Q: An exposed isoleucine stands out from a helix near the start of the target, a PAS domain S-box protein from Cytophagales. How does this 68-residue minibinder meet it?

Target: MIDLIESQEIKEALAARPQDALSIIEDTDIGICITNDQGNFVAVNDAYCRVYGYDRSELVGHAFTIVVPEANQETMNTLHRKFMRDKREISREWEVRRKTGELISISVDTAFNDQVFGGPHKITFVHQE

Starting binder: QDPLDIIGRMVDIISDEEPELIEEEENSVTYLFRMKRDGNLIILTLTLYYDEDGNPYIEYNIERIPLQ

Predicted complex (target, then binder):
Amino acid sequence: MIDLIESQEIKEALAARPQDALSIIEDTDIGICITNDQGNFVAVNDAYCRVYGYDRSELVGHAFTIVVPEANQETMNTLHRKFMRDKREISREWEVRRKTGELISISVDTAFNDQVFGGPHKITFVHQE
Amino acid sequence: QDPLDIIGRMVDIISDEEPELIEEEENSVTYLFRMKRDGNLIILTLTLYYDEDGNPYIEYNIERIPLQ
Repeated sequence: MIDLIESQEIKEALAARPQDALSIIEDTDIGICITNDQGNFVAVNDAYCRVYGYDRSELVGHAFTIVVPEANQETMNTLHRKFMRDKREISREWEVRRKTGELISISVDTAFNDQVFGGPHKITFVHQE
Repeated sequence: QDPLDIIGRMVDIISDEEPELIEEEENSVTYLFRMKRDGNLIILTLTLYYDEDGNPYIEYNIERIPLQ
């Protein structure tokens, strides 16, 4: 399960110092990605790459659905659009696919931030269960 | 997912006090956690909801009170 005290501290740091987003997200063992309004990865930290088994260069610039099982991709795109509209920050569990094809369970926490990278973004925190 | 299992995993992260059940509704339960961390009293208010498919999700709020 994610340490919600730590994830909240990171959310607050990103809100206070959005220009430092890349260094802020690297200073934790929690996996973090940042996706834009279109659902493309803008940034990932090292812990996120380890959870999913991808290199950063394979994720940044690609749709977040690359780590989502095909059967769930339409649903997850709909949920991304809803999040960007409603900005409802929730924590829950998901099943995701690692690059190897392995299905794993993760805990997720979410934040909306419209200051990082000059526009609206979703911040996603992940912990492998 | 059993709500007690989710709350129990949160208690494992937080060891200072038992959580207080402060609200229970048809599709949600709200707990209050108190803990000391990094020189603060942390007050975590956690609401566990169930969606229409019965899957749990959490909304939360954190207040920090310095211990000095």

A: That residue is the target's I5, covered by the binder's M35, R37, I42 and I62. Nearby, the binder's fourth strand pairs with the target's backbone at S91. All structures and outcomes here are computed, not measured.

Q: What do the binder mutations Q1->Y and Y60->V do?

A: The modelled interaction gets much weaker. Y60 lies against the target's L4 and hydrogen-bonds to its S7, Q8, K11 and D109, whereas short, nonpolar valine only grazes L4. Y1 also gives up a hydrogen bond to the target's E93, but position 60 is the likelier cause.

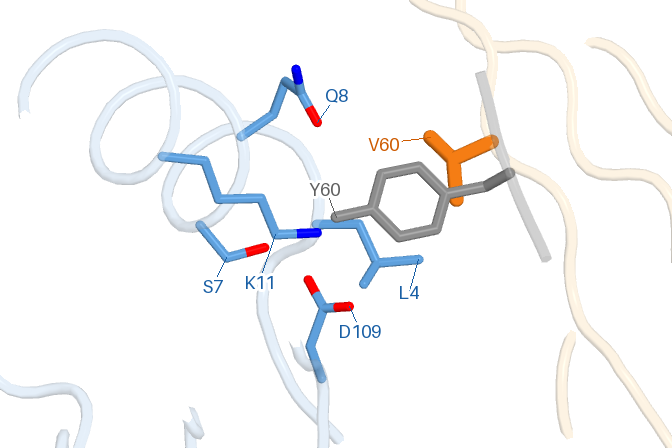
Y60->V beside target L4, S7, Q8, K11 and D109, with the old side chain gray, the new one orange and target residues blue. Each close-up shows one of several predicted models, with close polar atoms joined by dashes; the text counts only contacts that most of the models share.

Q: And I6->V with I13->A?

A: Predicted binding is about unchanged. I6, in the first helix, hardly reaches the target anyway. In the following loop, A13 keeps the target's M1 but lets go of D3. The binder's R9 also loses its salt bridge to the target's E129, so these contacts look dispensable.

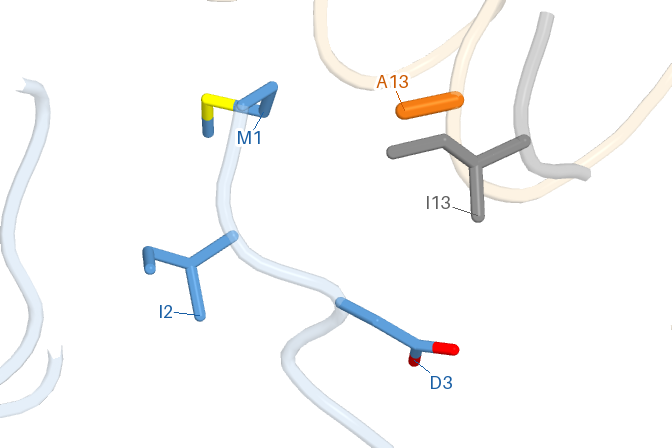
I13->A with target M1, I2 and D3.

Q: What about N55->Q and Y60->L?

A: The predicted loss is large. No reliable bound arrangement emerges, so there are no new contacts to read. N55 only brushes the target's R92, which casts suspicion on leucine, a side chain unable to make tyrosine's hydrogen bonds.

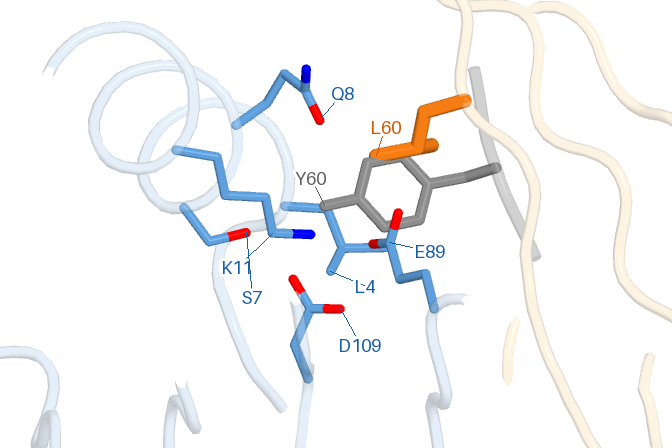
Y60->L with target L4, S7, Q8, K11, E89 and D109.

Q: How do M10->I and I62->V fare?

A: The modelled interaction gets stronger, and this design becomes the current lead. I10 keeps the target's M1 but leaves L4. V62, on the fourth strand, still covers the target's I5 and Q8, and the binder's L44 now joins it on I5. Smaller side chains may let the surfaces settle together, though neither mutation can be credited alone.

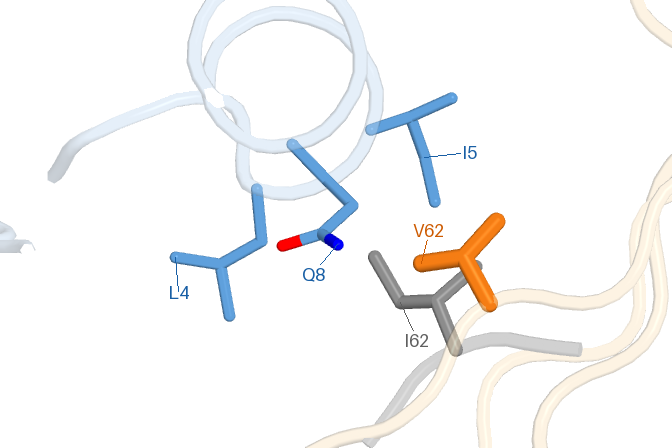
I62->V with target L4, I5 and Q8.

Q: With those carried forward, what do I14->L and N55->R do?

A: They bring a large predicted loss. The loop residue at 14 shifts from the target's greasy I5 to its charged D3. Position 55, on the fourth strand, leaves the target's I90 and puts a positive charge against its R92. Poorer packing and repulsion could both contribute.

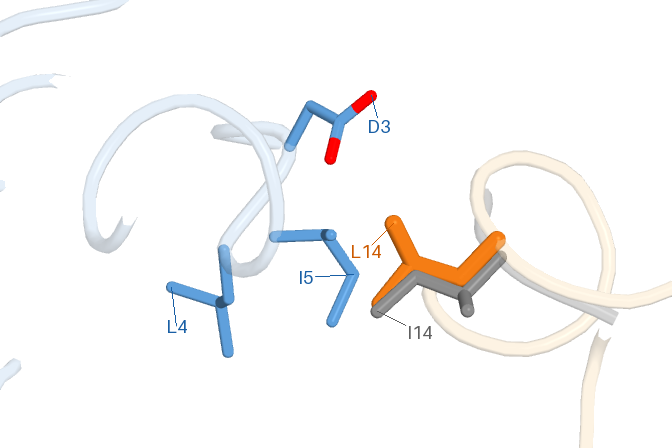
I14->L with target D3, L4 and I5.

Q: What happens with Q1->N and P56->E?

A: The modelled interaction holds roughly steady, so the current lead stays. N1 only skims the target's R92, where Q1 rests. E56 loses proline's contact with the target's I90 but keeps the backbone hydrogen bond to S91, which needs no particular side chain.

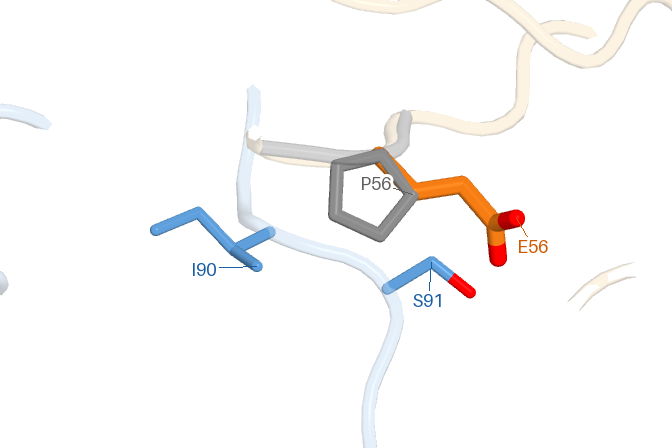
P56->E with target I90 and S91.

Q: And N55->F with P56->Q?

A: Here the modelled interaction weakens sharply. Both positions leave the target's I90, with F55 moving onto S91 and Q56 keeping its backbone bond. The binder's Y49 loses a hydrogen bond to the target's R88, though E59 gains a salt bridge there. Since similarly sized glutamate is tolerated at 56, the bulky ring at 55 is the likelier problem.

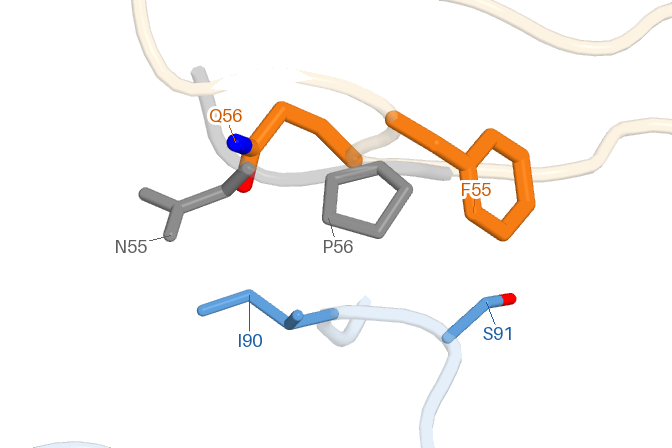
P56->Q and N55->F with target I90 and S91.

Q: What comes of R9->K and Y60->S?

A: A large predicted loss follows. K9, in the first helix, keeps the salt bridge to the target's E93 and drops only the seemingly expendable one to E129. S60 scarcely reaches the target's Q8. Serine has a hydroxyl, but apparently lacks the length to deliver it where tyrosine does.

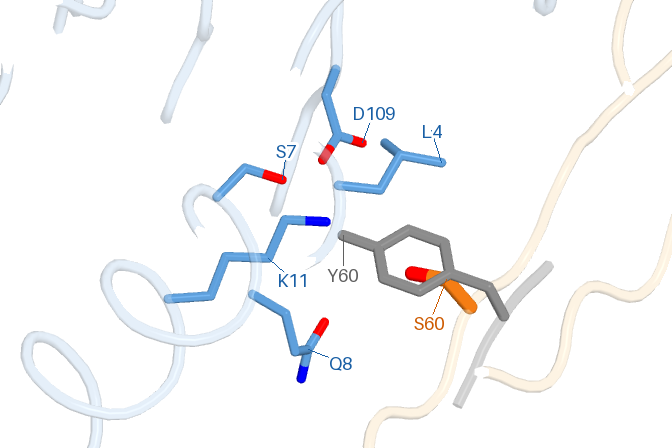
Y60->S with target L4, S7, Q8, K11 and D109.

Q: How about R9->N with P56->E?

A: The modelled interaction gets weaker. E56 behaves as before, which points to position 9. Short, neutral asparagine forms neither of arginine's salt bridges, to the target's E93 and E129. The binder's I10 and I13 also slip off the target's M1, and new contacts from its V11 and D12 do not appear to compensate.

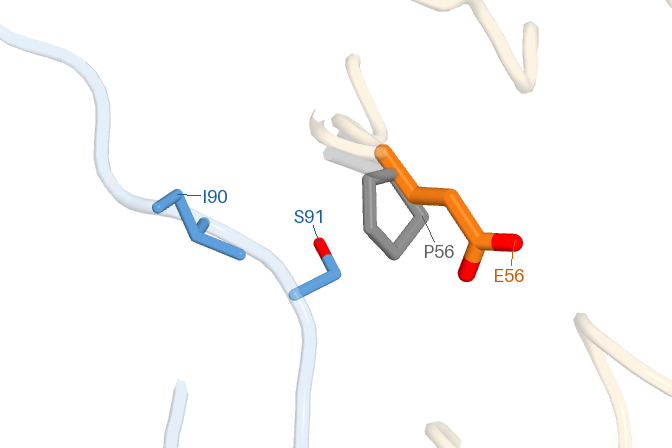
P56->E with target I90 and S91.

Q: What do R9->M and Y60->F give?

A: They give a large predicted loss, with no dependable placement of the binder. Methionine removes the charge facing the target's E93, and phenylalanine removes the hydroxyl from the ring beside its D109. Either could matter, and the pair cannot be separated.

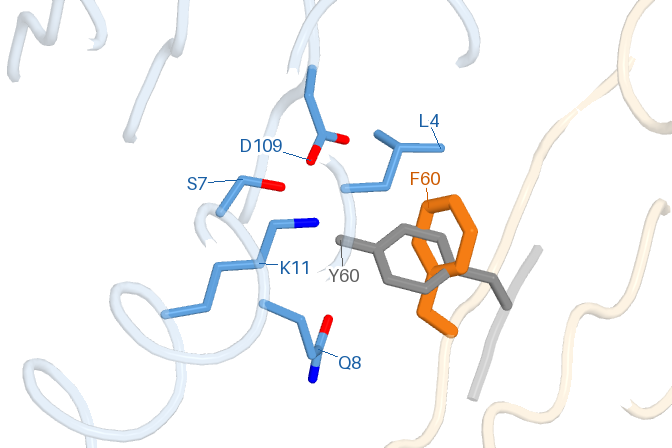
Y60->F with target L4, S7, Q8, K11 and D109.

Q: And M35->L with D51->Y?

A: There is no clear predicted gain or loss. L35, on the second strand, covers the target's I5 as methionine does. On the third strand, D51 is barely in reach of the target's R88, and Y51 finds no lasting partner. The backbone bond to the target's S91 passes from the binder's P56 to I58.

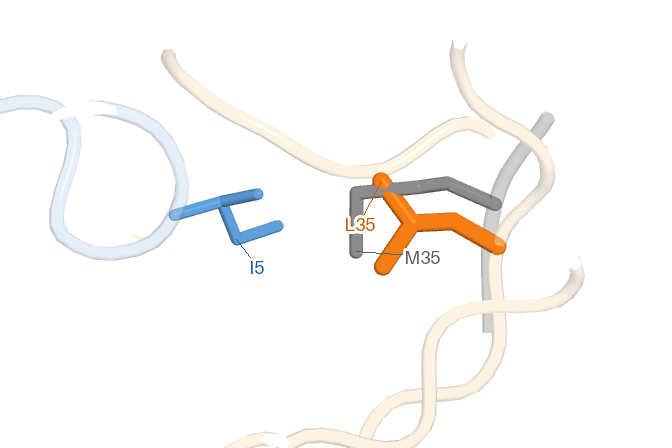
M35->L with target I5.

Q: What about R37->E and I42->T?

A: The modelled interaction becomes far weaker, and no convincing complex forms. R37, on the second strand, pairs with the target's D3 and lies over I5, so glutamate would bring negative charge to an acidic patch. Threonine on the third strand would also make the cover on I5 more polar. Both explanations are inferences.

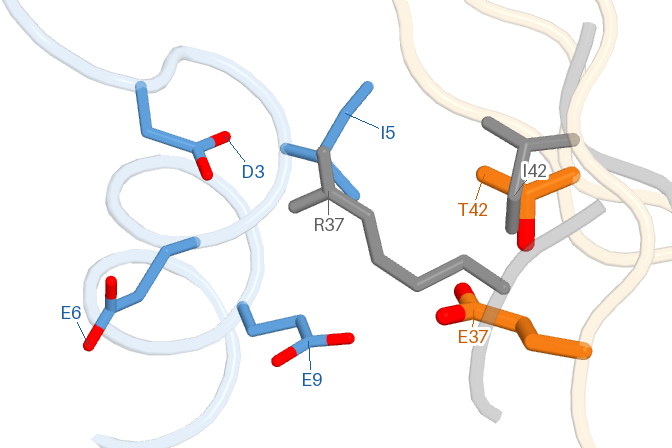
R37->E and I42->T, laid onto the earlier design's pose, with target D3, I5, E6 and E9.

Q: How do L46->V and I58->W turn out?

A: The result is a predicted loss. V46, on the third strand, gives up a faint contact with the target's L4. W58 reaches more of the target than isoleucine does, adding M1, L4 and a hydrogen bond to S91. The contacts do not explain this outcome.

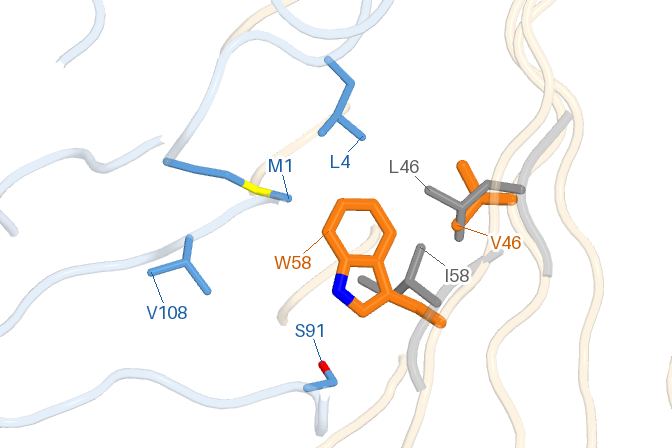
I58->W and L46->V with target M1, L4, S91 and V108.

Q: What follows from I13->F and Y57->I?

A: The modelled interaction weakens. F13 adds contact with the target's I2, while I57 keeps its R88 and I90 but loses E89. Elsewhere, the binder's L44 leaves the target's I5, and hydrogen bonds to the target's S91 and Q8 disappear. Those losses may outweigh the additions, including a salt bridge from the binder's D53 to the target's K82.

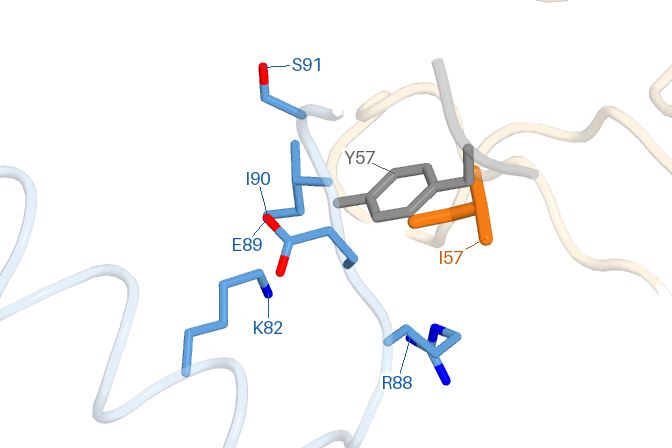
Y57->I with target K82, R88, E89, I90 and S91.

Q: And I22->L with Y60->K?

A: This is a predicted gain, and the design becomes the current lead. Position 22, on the first strand, has no stable target contact either way. K60 still lies along the target's L4 and hydrogen-bonds to Q8, and it forms a salt bridge with D109 despite the like charge of nearby K11. Lysine offers both reach and a polar tip, a combination that valine, leucine, serine and phenylalanine lack.

The binder also shifts, with its I10 leaving the target's M1 to bond with the backbone of I2 and rest on S91. Lysine is the plausible driver, but it is not tested alone.

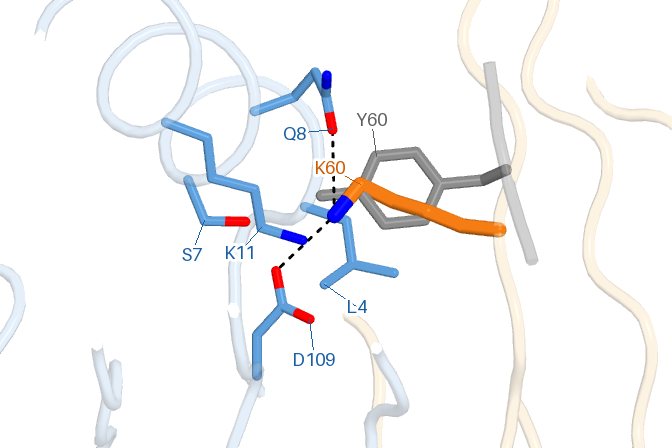
Y60->K with target L4, S7, Q8, K11 and D109.

Q: From that design, what do V11->P and E59->K do?

A: The modelled interaction gets much weaker. P11 loses valine's contact with the target's L4. K59 abandons glutamate's packing on the target's I90 and its salt bridge to R88, which would be expected to repel lysine. The binder moves and its I10 loses the bond to the target's I2, perhaps because the neighbouring proline constrains the loop.

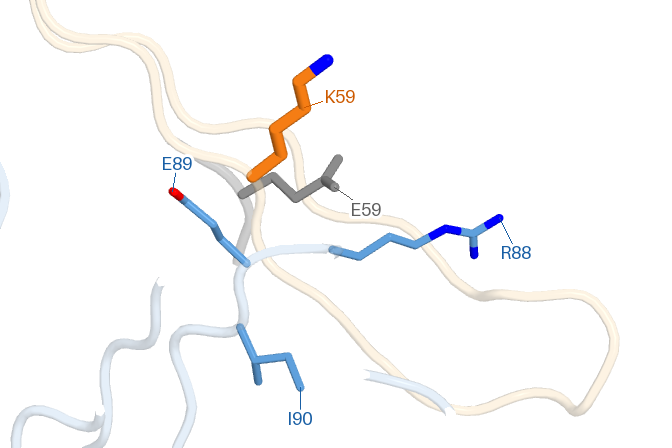
E59->K with target R88, E89 and I90.

Q: What about R37->Y and I58->M?

A: The predicted loss is large. Y37 keeps neither the salt bridge to the target's D3 nor the contact with I5. M58 loses the backbone bond to the target's S91, possibly because unbranched methionine favors a strand less than isoleucine does. The binder shifts here too, pulling its I10 away from the target's I2 and S91.

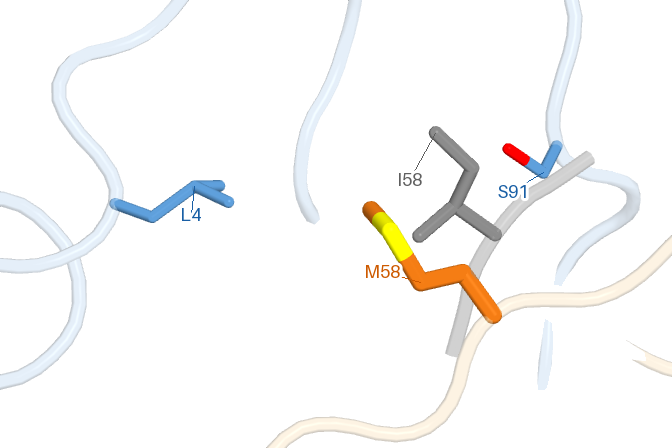
I58->M with target L4 and S91.

Q: Which design comes out best overall?

A: The one carrying M10->I, I22->L, Y60->K and I62->V. Its interface is confidently predicted and its modelled interaction is stronger than the starting binder's, though real binding is unknown.

Final binder: QDPLDIIGRIVDIISDEEPELLEEEENSVTYLFRMKRDGNLIILTLTLYYDEDGNPYIEKNVERIPLQ

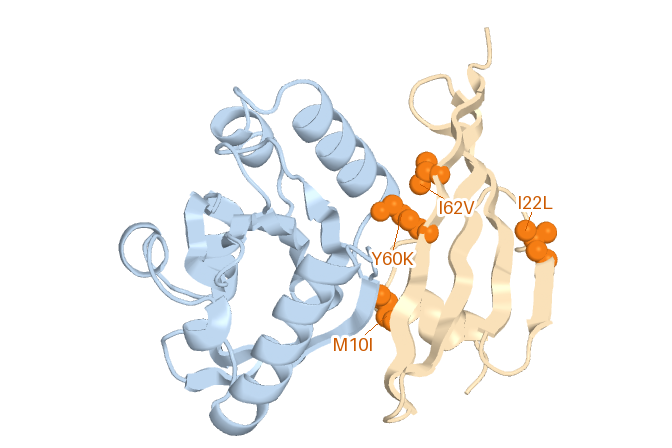
The final complex, with the target pale blue, the binder pale orange and side chains that differ from the start as orange spheres.

Q: What does this target want from a binder?

A: The predictions favor nonpolar cover for the target's I5, from binder positions 42, 44 and 62, with valine large enough at 62. They favor a long, polar-tipped side chain at 60, with lysine reaching the target's Q8 and D109 in the best design. Backbone pairing runs from the binder's I58 to the target's S91, and from its I10 and D12 to the target's I2.

Charges are favored in complementary pairs: arginine at 37 for the target's D3, arginine at 9 for its E93, and glutamate at 59 for its R88. The binder's D51 and R64 add bridges to the target's R92 and E12, though D51 appears replaceable.

The predictions argue against short or wholly nonpolar residues at 60, removing or reversing the charges at 9, 37 and 59, bulky residues at 55 or 58, and proline at 11. Since mutations come in pairs, each of these warnings is an inference.